Student: The target is the bacterial ATP-dependent Clp protease adapter protein ClpS: MSKDSAKHSAIFHSIAGHAGDDDWDQSHGDEDYDDGLAVEEDKPKLKPPRQYKVMVMNDDYTPMEFVVQVLMTFFAMDNAKATRVMMSVHTKGRGICGTFSHEIAETKVDQVNEFSRINQHPLMCTMEEA

The starting antibody Fv, numbered sequentially along each chain, is: VH: QVQLVQSGAEVKKPGASVKVSCKASGYTFTSHFIHWVRQAPGQGLEWMGYIDPLFGLIKYAQNFQDRVTMTRDTSISTAYMELSRLRSDDTAVYYCARFYGDRNGLKFDYWGQGTTVTVSS VL: DIVMSQSPSSLSASVGDRVTITCKSSQSIYESDIDQNFLAWYQQKPGKSPKLLIYWASNLESGVPDRFSGSGSGTDFTLTISSLQPEDFATYYCQQLYDSFTFGQGTKLEIK

In silico complex, binder last:
């Protein structure tokens, strides 16, 4: 399994300047330009980056406490939220851990699956387009 | 039988620190989070934060963020809460409590006996 | 943080009375995925640590007398003591466990 460095995307703009999908969710501020400029660029409309849900799947063997710790460690949940998501995994068969760009989602999935296997649990993390 | 036994009462001066211990027995120490809650005289319960004994994950309540440190020693099944730069309004009883969270319940099911900390000049 | 407001702050009652204490959260603490309300009730007597009475808003903890009951959903919750006993004079706290584990300010139940 070949993996590049997991660092992520930057907003484009071809030219000017505001917040993206990694937190600084870039984008677009191409709508508010000064009128006095004789040259306006036609910017192509950028598609927002595709987002992916990252999920953990229910199984009969992984301890609930381990699921909570995975959610806190890899998805920055506090204990209350991690417990709620863990209970949703048990009752609905899966729990949504977050929504991320493709590269970040892949990294989260790989980290969780490796951590689970090192700790000898069958917990599966997966992703699908949001 | 699950039991949380806390260290004894402390008298401190303003500006000092206090470290309260909470020794767990009767269960696997690393299987449950330990929360800390305090209660000033005549006042209600105030949540201070928690520690995960297995991985050492912590969260502090915002009011304590810059003064509290929560640690544990798994070899002796003991959690610790240290509060620094003490003020007179830190006079309170400090409790540890075990968090239980699964489909069979969500609760602080066992509490320590409390540790009285008095801060006076 | 979710603010928990209890009412009344104090209450006088006689042995045998039915007592009702309410607790209101600043936002819903119901989770539909598991069909549960993230609320617990505690009893505290002077000089003692709190004792769990009820979890999941309505589930009685083992060893707690069945004169205690909890009800409500979403934002509005009630603890009821159906026939007050001498040992029930205490302070009662609700706690939400949905986000950040905050407590209500307490309801002191005193003998009349």
């Amino acid at each position: 399994m070949s993996k590049d460095s997991a660092k992520h995307s930057a907003i484009f703009h071809s030219i000017a300047g505001h917040a993206g999908d990694d937190d600084w969710d870039q984008s677009h501020g191409d709508e508010d330009y000064d009128d006095g400029l004789a040259v306006e660029e036609d910017k192509p409309k950028l598609k927002p980056p595709r987002q992916y849900k990252v999920m953990v799947m229910n199984d009969d063997y992984t301890p609930m406490e381990f699921v909570v710790q995975v959610l806190m460690t890899f998805f920055a949940m506090d204990n209350a939220k991690a417990t709620r998501v863990m209970m949703s995994v048990h009752t609905k068969g899966r729990g949504i851990c977050g929504t991320f760009s493709h590269e970040i989602a892949e990294t989260k999935v790989d980290q969780v699956n490796e951590f689970s296997r090192i700790n000898q649990h069958p917990l599966m993390c997966t992703m699908e387009e949001a | 039988q699950v039991q949380l036994v806390q260290s004894g009462a402390e008298v401190k001066k303003p500006g000092a620190s206090v470290k309260v211990s909470c020794k767990a027995s009767g269960y696997t120490f690393t299987s449950h989070f330990i929360h800390w809650v305090r209660q000033a005289p005549g006042q209600g319960l105030e949540w201070m934060g928690y520690i995960d004994p297995l991985f050492g994950l912590i969260k502090y309540a915002q009011n304590f963020q810059d003064r509290v440190t929560m640690t544990r020693d798994t070899s002796i099944s003991t959690a610790y809460m240290e509060l620094s730069r003490l003020r007179s309004d830190d006079t309170a009883v400090y409790y540890c409590a075990r968090f239980y969270g699964d489909r069979n319940g969500l609760k602080f099911d066992y509490w320590g006996q409390g540790t009285t900390v008095t801060v006076s000049s | 943080d979710i603010v928990m407001s209890q009412s009344p702050s104090s209450l006088s009652a006689s042995v045998g009375d039915r007592v009702t204490i309410t607790c209101k959260s600043s936002q819903s603490i119901y989770e539909s995925d598991i069909d549960q309300n993230f609320l617990a009730w505690y009893q505290q007597k002077p000089g003692k640590s709190p004792k769990l009475l009820i979890y999941w808003a309505s589930n009685l903890e083992s060893g707690v007398p069945d004169r205690f009951s909890g009800s409500g959903s979403g934002t509005d919750f009630t603890l009821t003591i159906s026939s007050l006993q001498p040992e029930d004079f205490a302070t009662y706290y609700c706690q939400q466990l949905y986000d950040s584990f905050t407590f209500g300010q307490g309801t002191k139940l005193e003998i009349k």

Tutor: However plausible they seem, all the structures and binding effects here are computed, not measured.

Student: What does light-chain Asp33→Tyr do?

Tutor: The starting design cannot be placed reliably on the target, so Asp33 has no known partners. The swap is predicted to be damaging. The mutant's placement is uncertain too, leaving the cause open, and the start remains the incumbent.

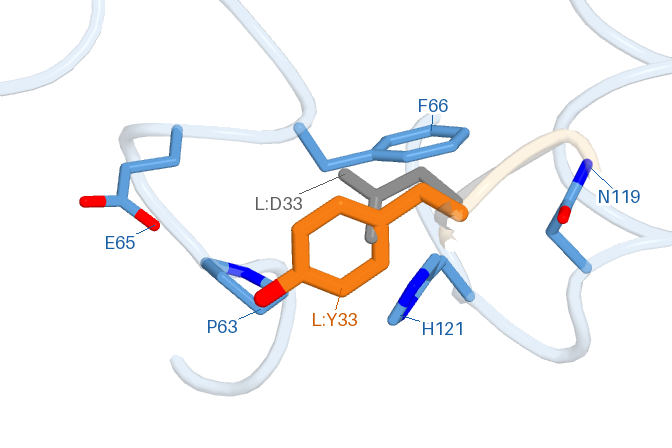
Light-chain Asp33→Tyr is shown with target Glu65, Phe66 and His121, the old side chain in gray, the new in orange and target residues in blue. In every panel, a dashed line is a polar contact in that particular model; only those that persist from model to model count as bonds in the text.

Student: And heavy-chain Phe55→Met, whose original contacts are also unknown?

Tutor: Predicted affinity is about the same, so the swap is not kept. Methionine rests against target Phe12 and Phe115; one hydrophobic side chain may stand in for another here.

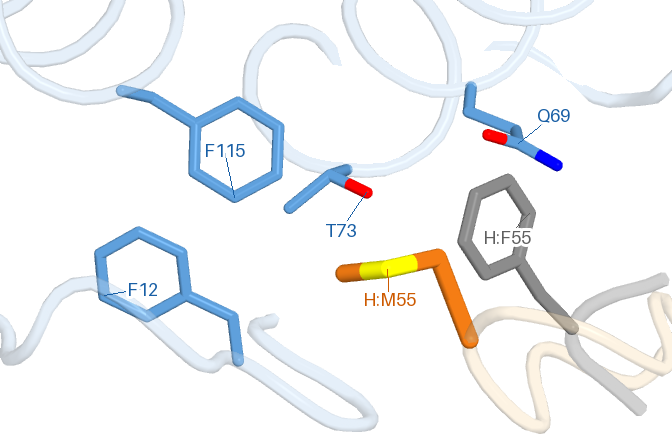
Heavy-chain Phe55→Met is shown with target Phe12, Gln69, Thr73 and Phe115.

Student: Light-chain Glu31→Asp shortens an acid in CDR-L1, again without known partners.

Tutor: Predicted affinity increases, and this becomes the incumbent. Aspartate just grazes target Arg84. The shorter acid may sit better beside that positive charge, though so light a contact is thin evidence.

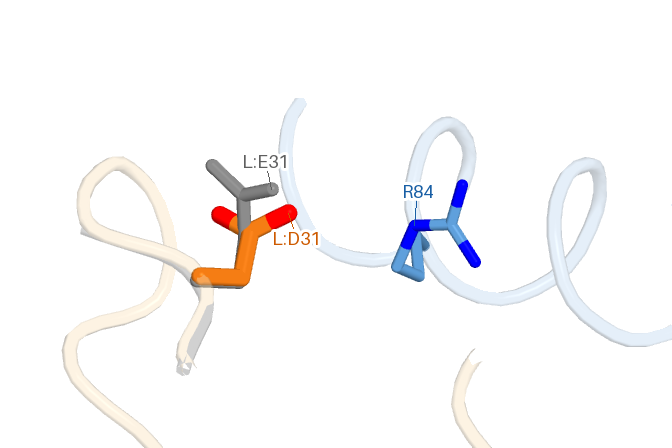
Light-chain Glu31→Asp is shown with target Arg84.

Student: What about heavy-chain Tyr100→Ser? The tyrosine makes no lasting contact with the target.

Tutor: It comes out behind in the prediction, and the binding position becomes uncertain. Direct contacts don't explain this; perhaps the ring supports the shape of CDR-H3.

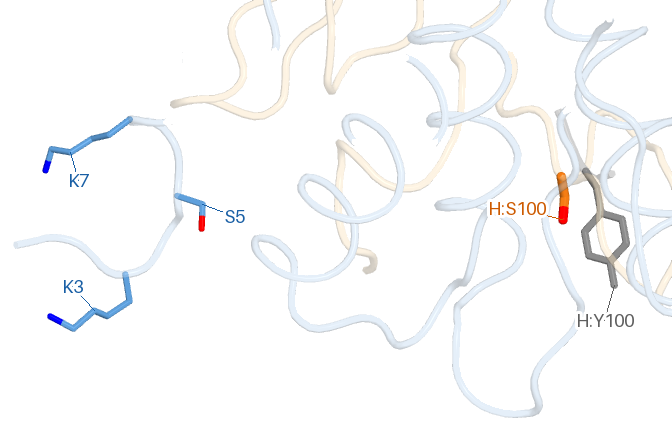
Heavy-chain Tyr100→Ser is shown with target Lys3, Ser5 and Lys7.

Student: Light-chain Tyr98, in CDR-L3, lies against target Arg84 and hydrogen-bonds to it through the backbone. How does Tyr98→Trp fare?

Tutor: It is predicted to destabilize the complex. No dependable arrangement emerges, and the larger ring may fit poorly beside the arginine.

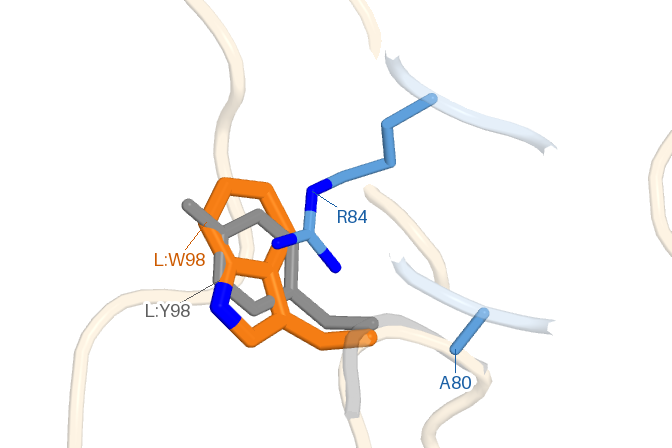
Light-chain Tyr98→Trp is shown with target Ala80 and Arg84.

Student: Take heavy-chain Phe55→Glu/Tyr100→Ser. In the incumbent, Phe55 touches target Gln69 and Phe115, while Tyr100 has no regular partner.

Tutor: Predicted affinity decreases sharply, and the mutant cannot be placed with confidence. The serine alone costs less, so glutamate seems to add harm, plausibly by putting a charge where phenylalanine or methionine offers a hydrophobic surface.

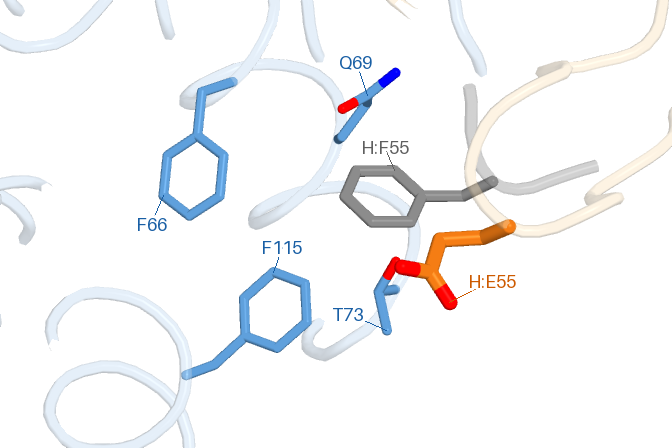
Heavy-chain Phe55→Glu is shown with target Phe66, Gln69, Thr73 and Phe115.

Student: Light-chain Ile34→Met changes a residue nestled against target Arg84 and Met87.

Tutor: That is predicted to be harmful. The new contacts are unclear, but flexible methionine may fill this spot less well than branched isoleucine.

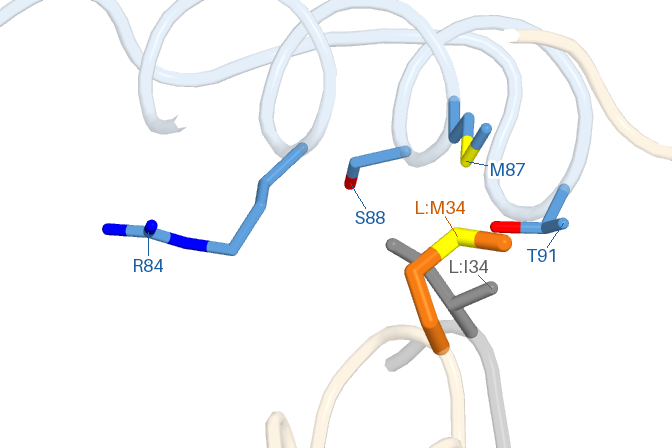
Light-chain Ile34→Met is shown with target Arg84, Met87, Ser88 and Thr91.

Student: Light-chain Glu61→Lys reverses a CDR-L2 charge that has no consistent target contact. What happens?

Tutor: The mutant falls far behind in the prediction and has no trustworthy placement. The contacts give no reason, although longer-range electrostatics could matter.

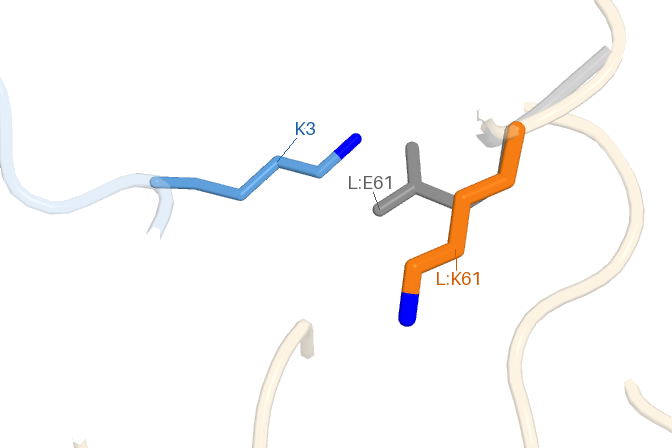
Light-chain Glu61→Lys is shown with target Lys3.

Student: And light-chain Ser62→Glu next door, where the serine also lacks a steady partner?

Tutor: It is predicted to be harmless but brings no gain, so the incumbent stays. Glutamate finds no lasting contact either, which may be why little changes.

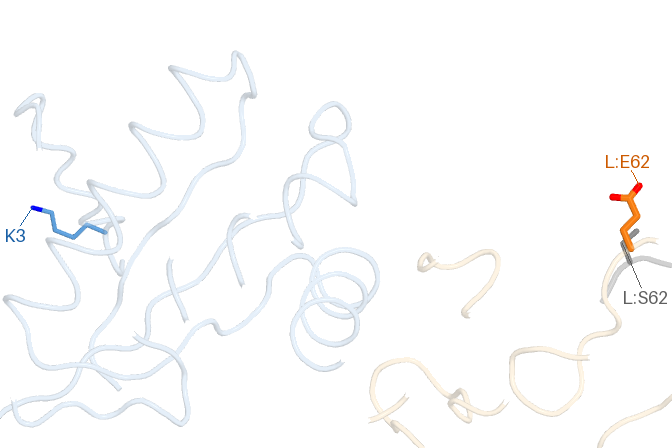
Light-chain Ser62→Glu is shown with target Lys3.

Student: How about heavy-chain Gly56→Ile/light-chain Ser100→Gly? The glycine has no persistent target contact, and the serine brushes target Asp78 and Ala80.

Tutor: The pair is predicted to be advantageous, and both swaps carry forward. The new isoleucine still lacks a partner and the new glycine brushes the same residues, but the binder shifts, bringing heavy-chain Leu57 against target Gln69. Altered loop shapes may be responsible; neither swap can be credited alone.

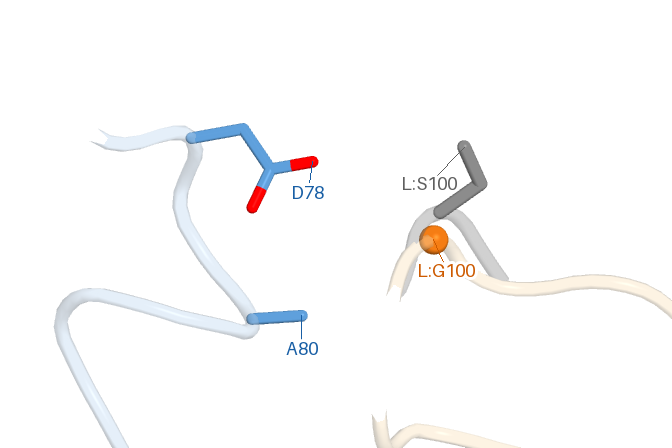
Light-chain Ser100→Gly is shown with target Asp78 and Ala80.

Student: Heavy-chain Leu54→Asn makes a CDR-H2 position polar. The leucine has no stable hold on the target in this incumbent.

Tutor: The swap is predicted to be tolerated, with no advantage, so leucine stays. Asparagine is similarly unengaged. Light-chain Asp31 settles against target Arg84, apparently without net benefit.

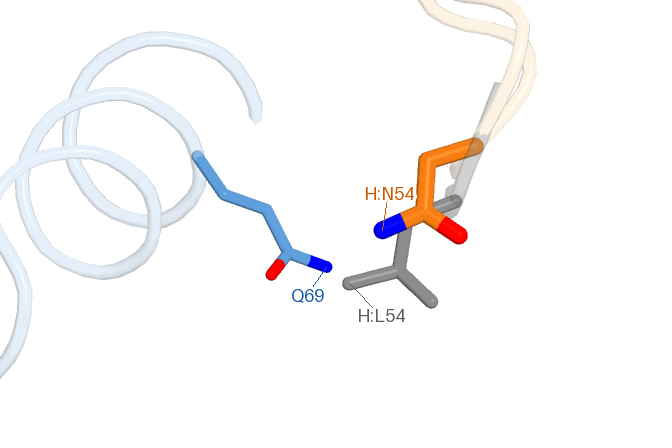
Heavy-chain Leu54→Asn is shown with target Gln69.

Student: What of light-chain Phe38→Ile, where the ring leans on target Arg84?

Tutor: Predicted affinity increases greatly, making this the incumbent. Isoleucine keeps that contact while the binder repositions. Heavy-chain Leu54 and Phe55 now meet target Glu65, and heavy-chain Leu106 reaches target Arg84, though light-chain Asp33 loses its packing against target Lys92. The smaller side chain probably lets the heavy-chain loops seat better.

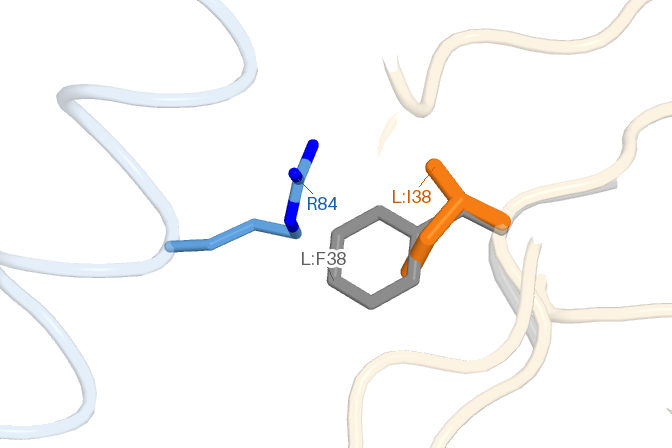
Light-chain Phe38→Ile is shown with target Arg84.

Student: Consider heavy-chain Phe99→Met/light-chain Asp33→Glu. Phe99 sits against target Asn79 and Ala80, and Asp33 has a backbone hydrogen bond to target Lys92.

Tutor: Together they are predicted to be damaging. In a shifted arrangement, methionine keeps the ring's partners, while glutamate only skims target Ser88, Lys92 and Ile96. Losing either the hydrogen bond or the ring could be the cause.

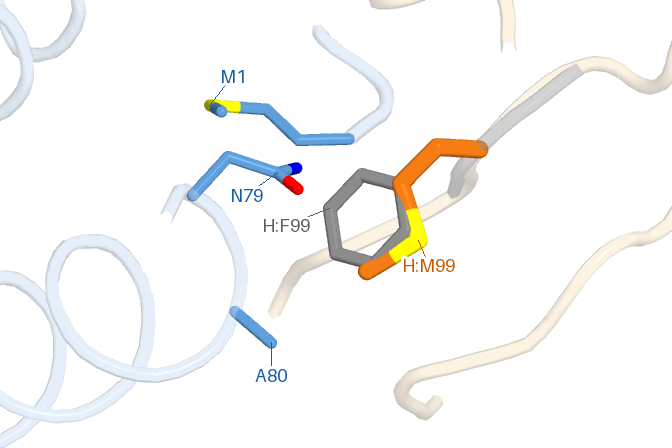
Heavy-chain Phe99→Met is shown with target Met1, Asn79 and Ala80.

Student: And heavy-chain Phe99→Tyr alone, adding a hydroxyl to that ring beside target Asn79 and Ala80?

Tutor: Predicted affinity decreases. Tyrosine retains both contacts and hydrogen-bonds to target Thr83 as the binder moves. Accommodating a polar hydroxyl may cost more than that bond returns.

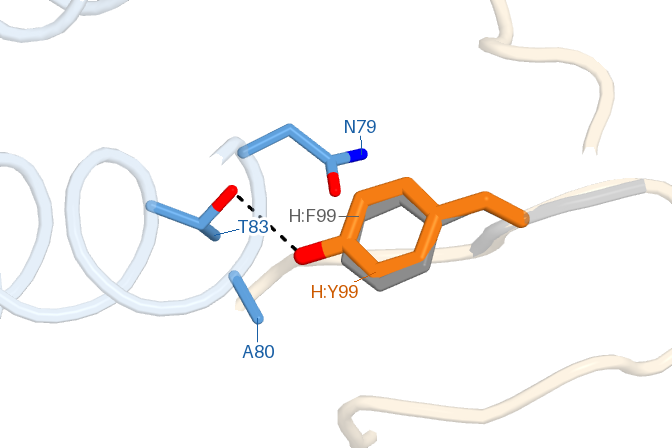
Heavy-chain Phe99→Tyr is shown with target Asn79, Ala80 and Thr83.

Student: Heavy-chain Ile58→Thr alters a residue touching target Ala6.

Tutor: It comes out level in the prediction and is not retained. The binder shifts and threonine has no regular partner, suggesting that the alanine contact matters little.

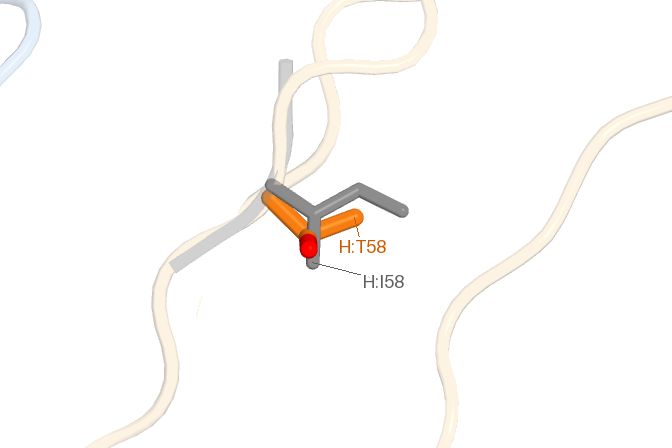
Heavy-chain Ile58→Thr is shown with no target residue near enough to draw.

Student: Heavy-chain Leu106, in CDR-H3, contacts target Thr83 and Arg84. What does Leu106→Met do?

Tutor: It is predicted to stabilize the complex and joins the incumbent. Methionine spans target Ala80, Thr83, Arg84 and Met87, so its longer, flexible chain seems to follow this helix face well. The binder also shifts: heavy-chain Tyr50 gains a hydrogen bond to target Asp78, light-chain Asp33 loses its bond to target Lys92, and light-chain Ile34 leaves target Arg84.

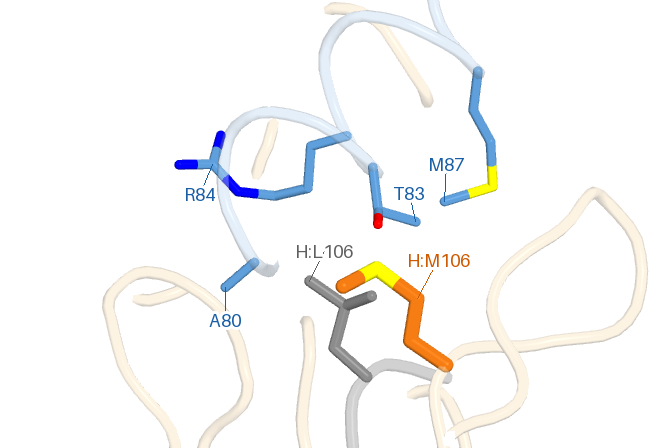
Heavy-chain Leu106→Met is shown with target Ala80, Thr83, Arg84 and Met87.

Student: Light-chain Asp99 lies near the like charge of target Asp78. How does Asp99→Leu do?

Tutor: Predicted affinity hardly changes, so the incumbent stands. Leucine lightly touches target Asp78, Ala80 and Lys81, while the binder moves and heavy-chain Tyr50 loses its packing against target Asp78. That loss may offset any relief from repulsion.

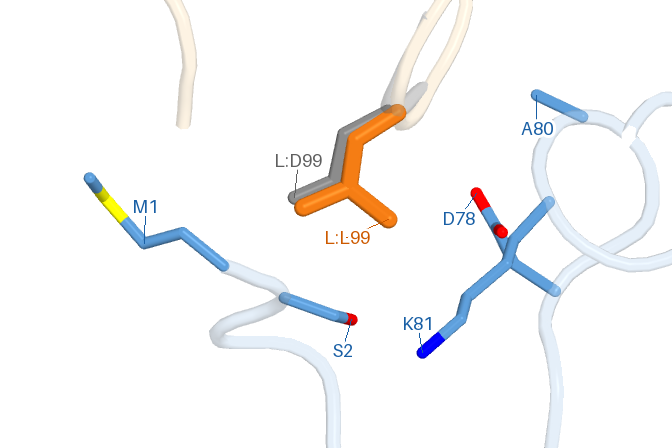
Light-chain Asp99→Leu is shown with target Asp78, Ala80 and Lys81.

Student: Which design is best overall?

Tutor: The one combining heavy-chain Gly56→Ile/Leu106→Met with light-chain Glu31→Asp/Phe38→Ile/Ser100→Gly. It comes out far ahead of the start in the prediction, with a confidently modelled interface. Its sequence is: VH: QVQLVQSGAEVKKPGASVKVSCKASGYTFTSHFIHWVRQAPGQGLEWMGYIDPLFILIKYAQNFQDRVTMTRDTSISTAYMELSRLRSDDTAVYYCARFYGDRNGMKFDYWGQGTTVTVSS VL: DIVMSQSPSSLSASVGDRVTITCKSSQSIYDSDIDQNILAWYQQKPGKSPKLLIYWASNLESGVPDRFSGSGSGTDFTLTISSLQPEDFATYYCQQLYDGFTFGQGTKLEIK

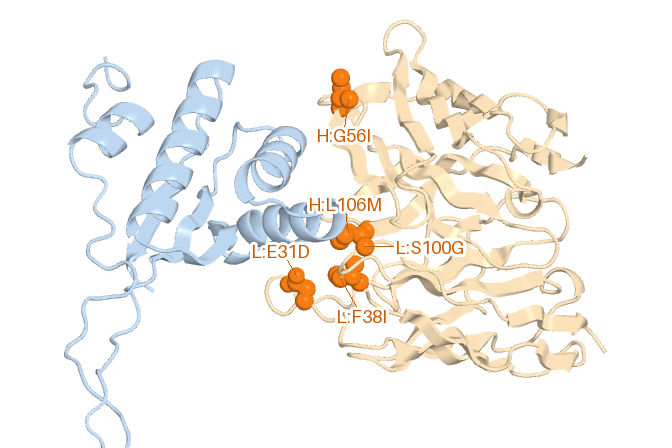
The whole final complex shows the target in pale blue and the binder in pale orange, with side chains that differ from the start as orange spheres.

Student: So what does this target want from a binder?

Tutor: The predictions favor hydrophobic cover over its helices, with well-placed polar partners. Around target Arg84, they favor a short acid at light-chain position 31 for a salt bridge, isoleucine over phenylalanine at 38, and tyrosine at 98. Heavy-chain Met106 lies along the same helix, joining light-chain Ile34 and Trp56 against target Met87.

Target Asp78 takes a salt bridge from heavy-chain Lys59 and a hydrogen bond from heavy-chain Tyr50. Target Asn79 takes a hydrogen bond from heavy-chain His35 and lies against the plain ring of heavy-chain Phe99. Hydrophobic heavy-chain Phe33, Leu54, Phe55 and Leu57 cover the target stretch from Glu65 to Met72.

The predictions argue against tyrosine at light-chain 33 or heavy-chain 99, tryptophan at light-chain 98, methionine at light-chain 34, and probably an acid at heavy-chain 55. They also favor keeping heavy-chain Tyr100 and light-chain Glu61, although neither holds the target directly.